# Fitting a minibinder to a NIPSNAP domain-containing protein

The surface this binder covers spans helices, strands and loops, mixing nonpolar patches with acidic side chains. It belongs to a NIPSNAP domain-containing protein from the Nitrospinae/Tectomicrobia group, and the 63-residue minibinder meets it mainly with strands.

Target sequence, possibly one domain of the protein: MRTHGMGLFAEMMDFDPPNDEAARARFDKDYFRKRLAVPGICGAASYEAIKGTPRFLHLYEADDVHAFYSEAFKEAVAPSEDEDEGIEKAKTAGVRLVCAQIYPALPINTPACPTVDLAGLAPVVQFGRIFVPPEKRADFNGWYAQERAPLVEKVPGIRRIRRYAPVEGDEVMVVLYEMEDESVTQTAEWKEMMSTDWTARVKGYYRQAEGSPGVYRRCGIAY

Starting binder: FYIEIYFKKDGLSYTVIILQNSKGDLLLYIIYDKKGYRISYLYRYDPKKKEFILKHKIKTKRK

Predicted structure:
């Protein structure tokens, strides 16, 4: 069984219109090549929003969050004259989240993550950034584990759902819905899961970050 | 497995996370907010020394 790592780095960005075309052109295979060569990095994908903000989302997967703090990763992401054509200067908004996977959780007696044998990050994702009052986190986590995630996993076109806790960035609960295409959110099964009594109670106390949840389409392939 | 502990001590809010990576390494993260910053300590268990070894300390500006 192959595993996709337990670490996620999410980088989200906006650009003013003339620079957004240059940025889009830069987020190609060569841009990601140095990052993907870092030990412990197991995948990456670039996404563009069809709903929500910021407009661009990059996702990196790693064995765990420690890879994102390695000297190799710092060197791989450092600007250079060849790659510093103004992308960093052109950003108008930025979100950075370095996260540990909390769902699915590994069983105590098995070291391998029970991830499916799916190639790469999905073609479409819904990326949720949710503020939950500290005193409500146990109910929120229980709701996701006991009701929301099992229902999502039954929705046709869902590849998987993963949840994360950030060790860097805003104190949000992170949810990544991986799906075949954006039509999944229009299905009867999706709508039915959104209408449960427990969901209504949870919505009474959580707050979406600005522009969240976003729905993102992958630019090109998953690496 | 995954364990999360939240508590308050001396006016600071702490989150402690214990989990394993896919290779079975035991990981410990201690996270708290202080003076507008989020501070995270990232440990990895060393089974030969039988202790958690600090690998990274992270300080980021909180919004």

All structures and effects here come from comparing computed predictions, not from measurement. Each round mutates the reference, meaning the best design so far.

## Round 1: H56->N

Problem: Would H56->N make the binder better?

Solution: Probably not; predicted binding looks unchanged, and the reference stays. In the binder's fifth strand, histidine rests against target H66 and Y69. Asparagine still touches Y69 and hydrogen-bonds to H66, while binder R38 loses its salt bridge to target E171. These changes may offset each other.

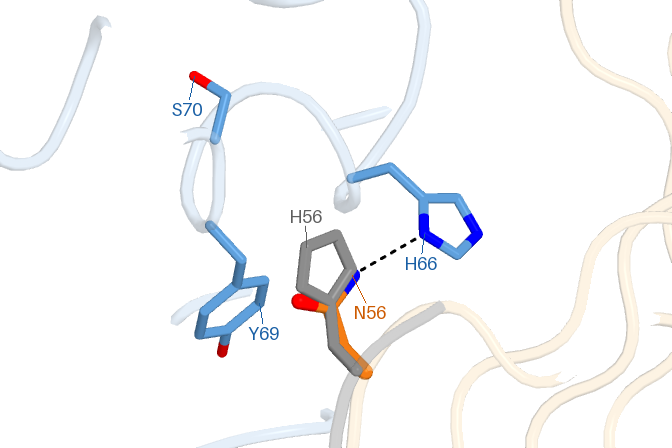
H56->N beside target H66 and Y69, with the old side chain gray, the new one orange and target residues blue. Only one of the repeated predictions is pictured each time, with dashes for its possible hydrogen bonds; some don't hold up in repeat predictions, and the text doesn't count them.

## Round 2: Q20->N

Problem: With Q20->N, would the binder hold the target more firmly?

Solution: Yes, far more firmly in the model, and this becomes the reference. Glutamine in the second strand only grazes target M6, L106 and P107. Asparagine, one carbon shorter, hydrogen-bonds to the P107 backbone, suggesting a better-placed amide. Binder S22 also gains a hydrogen bond to the target H4 backbone, though binder N21 loses its packing against target D64.

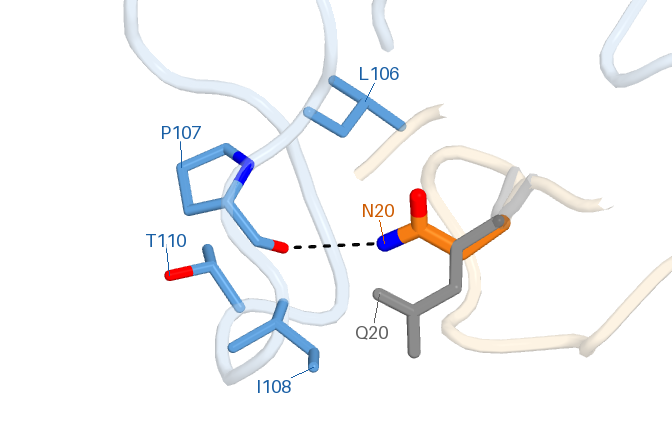
Q20->N near target L106, P107 and I108.

## Round 3: L27->K

Problem: Suppose L27->K is introduced. What happens to binding?

Solution: It is predicted to weaken sharply, so L27 stays. This third-strand leucine lies against target D64. Lysine might seem a natural partner for that acid, but the variant has no reliable placement on the target. The site may need leucine's compact, nonpolar shape.

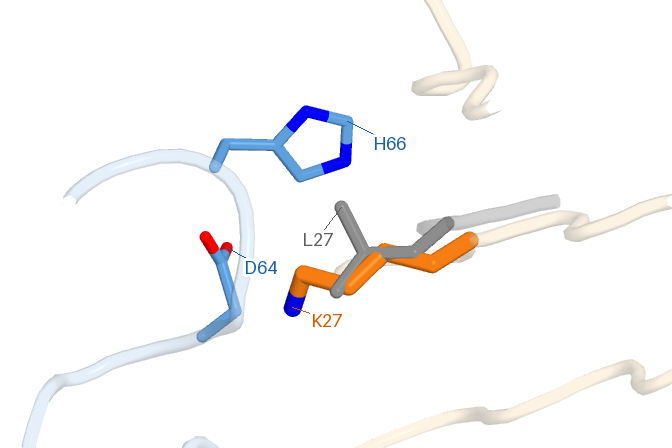
L27->K near target D64 and H66.

## Round 4: K23->H and R38->V

Problem: Is binding preserved with K23->H and R38->V?

Solution: No, predicted binding is greatly reduced, and neither mutation is kept. Binder K23, in a loop, forms a salt bridge with target D63. Binder R38, in the fourth strand, hydrogen-bonds to the target backbone at P166, G169 and D170. Histidine is mostly uncharged and valine's side chain cannot hydrogen-bond, so either could be costly. The variant's position is too uncertain to show new contacts.

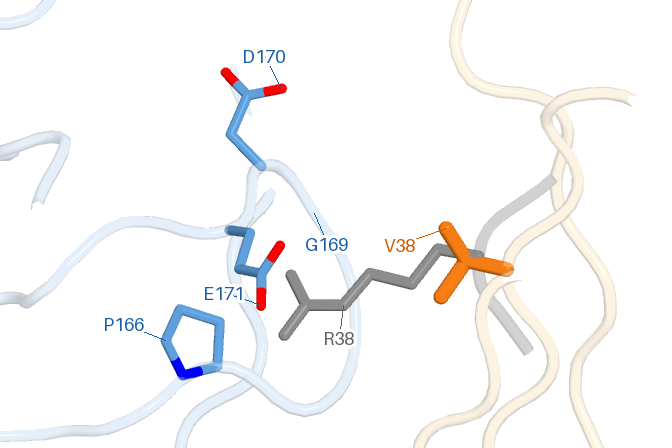
R38->V laid onto the earlier design's pose, near target P166, G169, D170 and E171.

## Round 5: Y6->M and D33->N

Problem: Would Y6->M with D33->N improve the binder?

Solution: Probably, yes; predicted binding improves, and both enter the reference. In the first strand, tyrosine touches target P134, whereas methionine meets target R137. In the third, asparagine replaces a like-charge encounter with target E171 by a hydrogen bond. Binder R62 gains a salt bridge to E171, while binder T15 loses its hydrogen bond to R137. Relief of repulsion is plausible, but neither mutation can be credited alone.

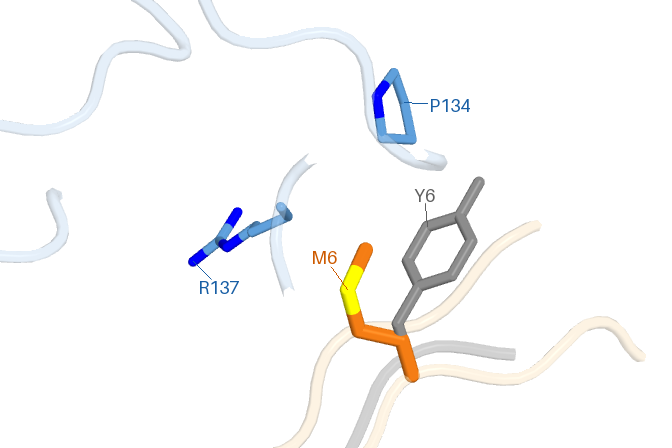
Y6->M near target P134 and R137.

## Round 6: N20->D

Problem: Would N20->D give the binder a firmer hold?

Solution: No, the computed hold is far weaker, and N20 stays. Aspartate loses the hydrogen bond to the target P107 backbone and only skims that region. It matches asparagine in size but lacks the amide donor, which probably explains the loss. New hydrogen bonds from binder E4 and T15 to target N141 and R137, respectively, do not compensate.

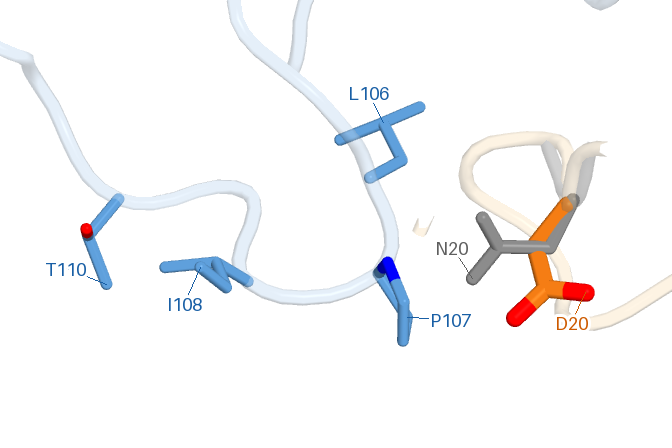
N20->D near target L106, P107 and I108.

## Round 7: S22->M

Problem: Suppose the binder carries S22->M. How does binding respond?

Solution: Little change is predicted, and the reference stands. This loop serine hydrogen-bonds to the target H4 backbone. Methionine instead leans on target L106, apparently trading a polar contact for a nonpolar one of similar worth.

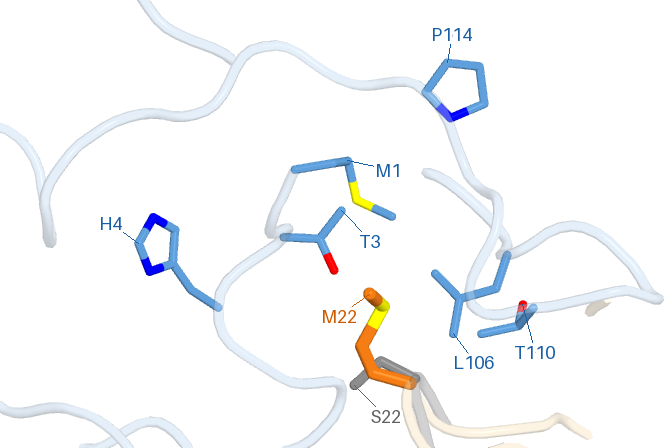
S22->M near target H4, L106 and T110.

## Round 8: S22->I

Problem: Is binding preserved in the S22->I variant?

Solution: Yes, it is essentially preserved in the model, and the reference is unchanged. Isoleucine gives up serine's bond to target H4 and touches target L106 and T110. Again, added nonpolar contact brings no clear gain.

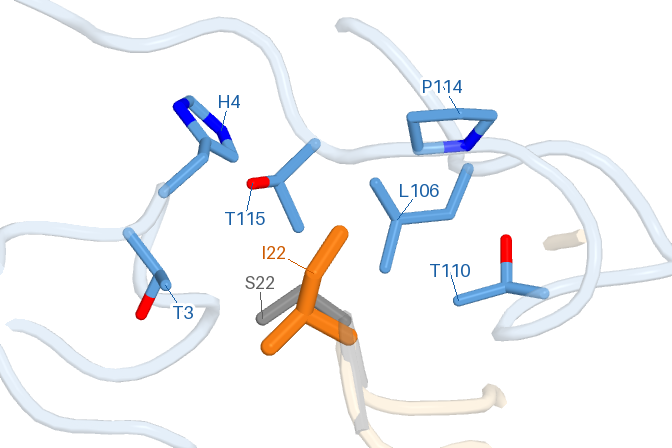
S22->I near target H4, L106 and T110.

## Round 9: K55->Q

Problem: Would K55->Q make a better binder?

Solution: Probably not; computed binding looks the same, so K55 stays. Both side chains reach from the fifth strand to target H66, suggesting that this contact needs no positive charge. A new hydrogen bond from binder Y29 to H66 brings no evident benefit.

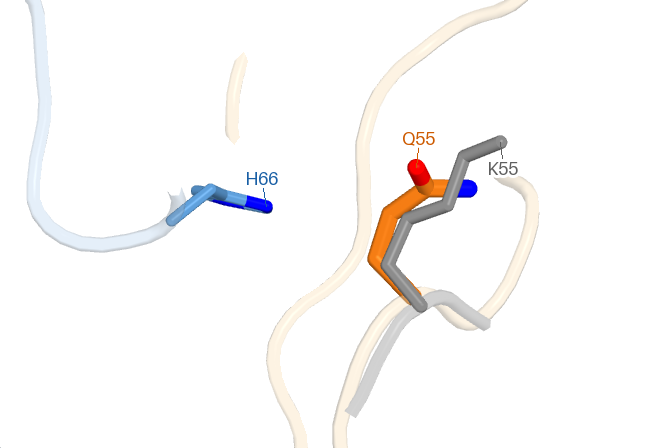
K55->Q beside target H66.

## Round 10: H56->Q

Problem: With H56->Q, would the binder grip more firmly?

Solution: No, less firmly according to the prediction, and H56 stays. Like asparagine earlier, glutamine hydrogen-bonds to target H66 and keeps histidine's contact with target Y69, so local contacts do not explain the decline. The cause may lie farther away: binder N20 and S22 lose their bonds to the target backbone at P107 and H4, and S22 switches to target D63.

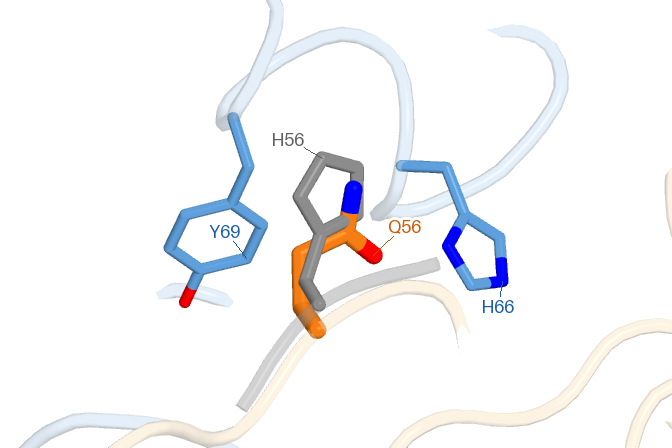
H56->Q beside target H66 and Y69.

## Round 11: L27->I and R62->G

Problem: Suppose L27->I and R62->G arrive together. What happens to binding?

Solution: It is expected to weaken greatly, and both are dropped. Isoleucine touches target H66 rather than D64, while glycine removes the salt bridge from the binder's terminal loop to target E171. Binder K23 also loses its salt bridge to target D63. The lost charge pairs may matter, but the mutations' effects cannot be separated.

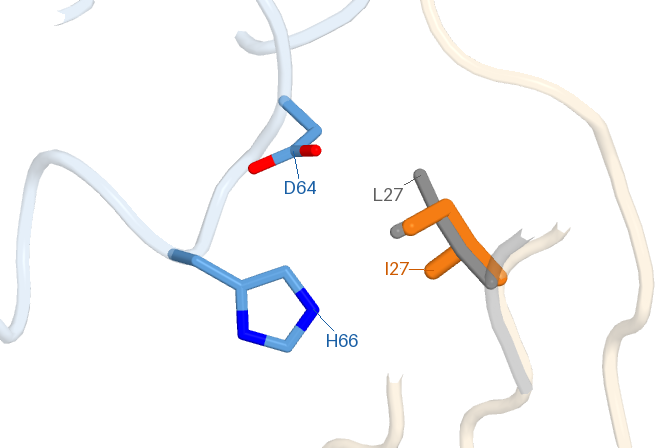
L27->I near target D64 and H66.

## Round 12: S22->P

Problem: Does the S22->P variant preserve binding?

Solution: Predicted binding is preserved and improved, making this the reference. Proline gives up the bond to target H4 and nestles against target D63 and L106. Methionine and isoleucine also reach L106 without benefit, so the gain may come from the D63 contact or from proline stiffening the loop.

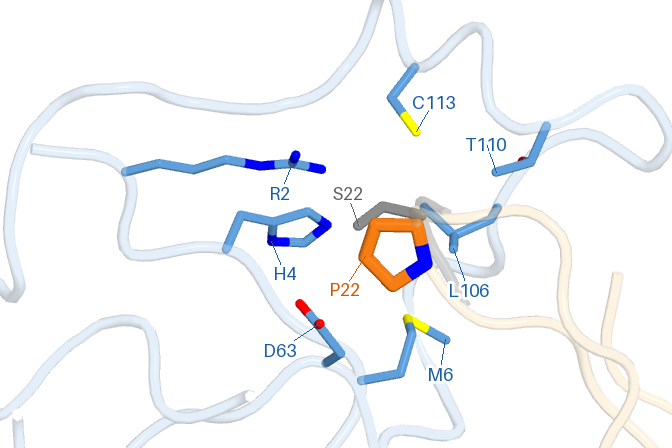
S22->P near target H4, D63 and L106.

## Round 13: T15->I and N20->Q

Problem: Would T15->I with N20->Q make the binder better?

Solution: Probably not; modelled binding looks worse, and neither is kept. Binder position 15, in the second strand, hardly reaches target R137 with either residue. Glutamine at 20 loses the bond to target P107, and binder F1 loses its contacts with target L106 and I108. Round 2 points toward N20->Q as the cause, though T15->I may contribute.

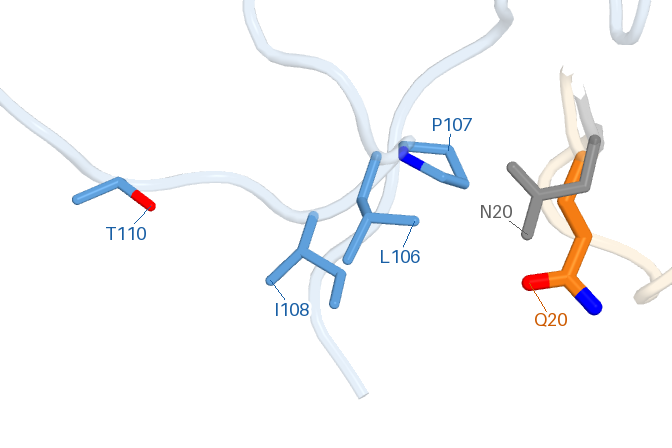
N20->Q near target L106, P107 and I108.

## Round 14: E4->D

Problem: Would the binder hold on more tightly with E4->D?

Solution: No, a looser hold is predicted, and E4 stays. Either acid forms a salt bridge from the first strand to target R137. With aspartate, however, binder F1 loses its backbone hydrogen bond with target L106 and its contact with target I108, and binder M6 moves from target R137 to E135. The shorter side chain may keep its bridge by shifting the strand.

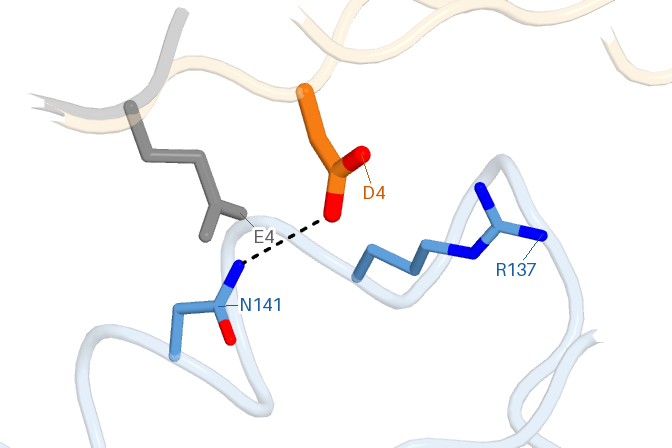
E4->D near target R137 and N141, with the old binder laid onto the new pose.

## Round 15: L27->H

Problem: Suppose L27->H is made. What becomes of binding?

Solution: It weakens in the model, so L27 stays. Histidine keeps the contact with target D64 and adds a hydrogen bond to target H66, while binder R38 loses its bond to the target D170 backbone. Leucine's shape seems to suit this site better than an extra polar contact.

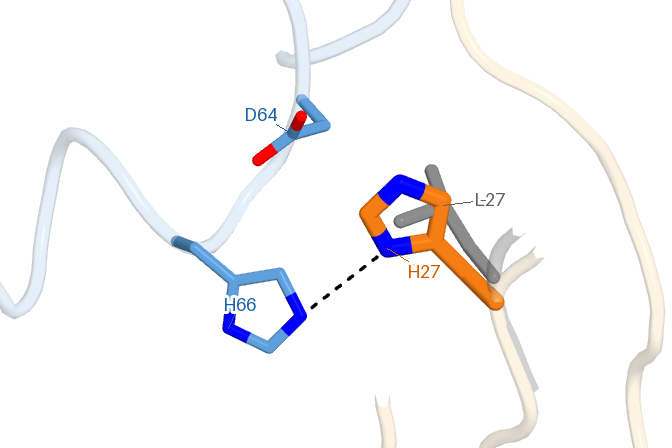
L27->H near target D64 and H66.

## The resulting design

The best design is the reference from round 12. It carries Y6->M, Q20->N, S22->P and D33->N, has a confidently modelled interface, and is predicted to bind far better than the start.

Final binder: FYIEIMFKKDGLSYTVIILNNPKGDLLLYIIYNKKGYRISYLYRYDPKKKEFILKHKIKTKRK

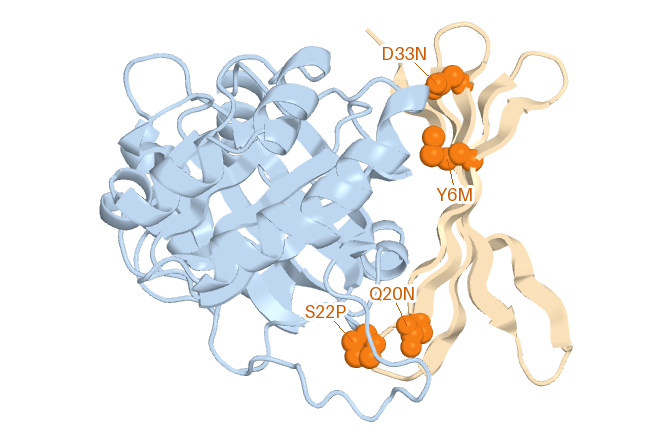
The final complex, with the target pale blue, the binder pale orange and side chains that differ from the start as orange spheres.

## What this target wants

The predictions favor a binder whose strands cover the target's nonpolar patches. Binder Y29 meets target V65, A100 and V167, and binder L42 and I58 meet target Y69, although these positions go untested. Among tested binder positions, they favor leucine at 27, proline at 22, and a short amide at 20 that bonds to the target P107 backbone.

Around these, the favored design complements the target's charges: binder K23, R44 and R62 pair with target D63, D64 and E171, respectively, and binder E4 with target R137. Binder R38 bonds to the target backbone around G169. Methionine at binder position 6 and a neutral amide at 33 are favored as a pair.

The predictions argue against lysine or histidine at 27, an acid or longer amide at 20, a shorter acid at 4, glutamine at 56, and the paired mutations that remove K23 and R38 or L27 and R62. They reward a new hydrogen bond only in some settings, so judge it alongside the contacts lost elsewhere.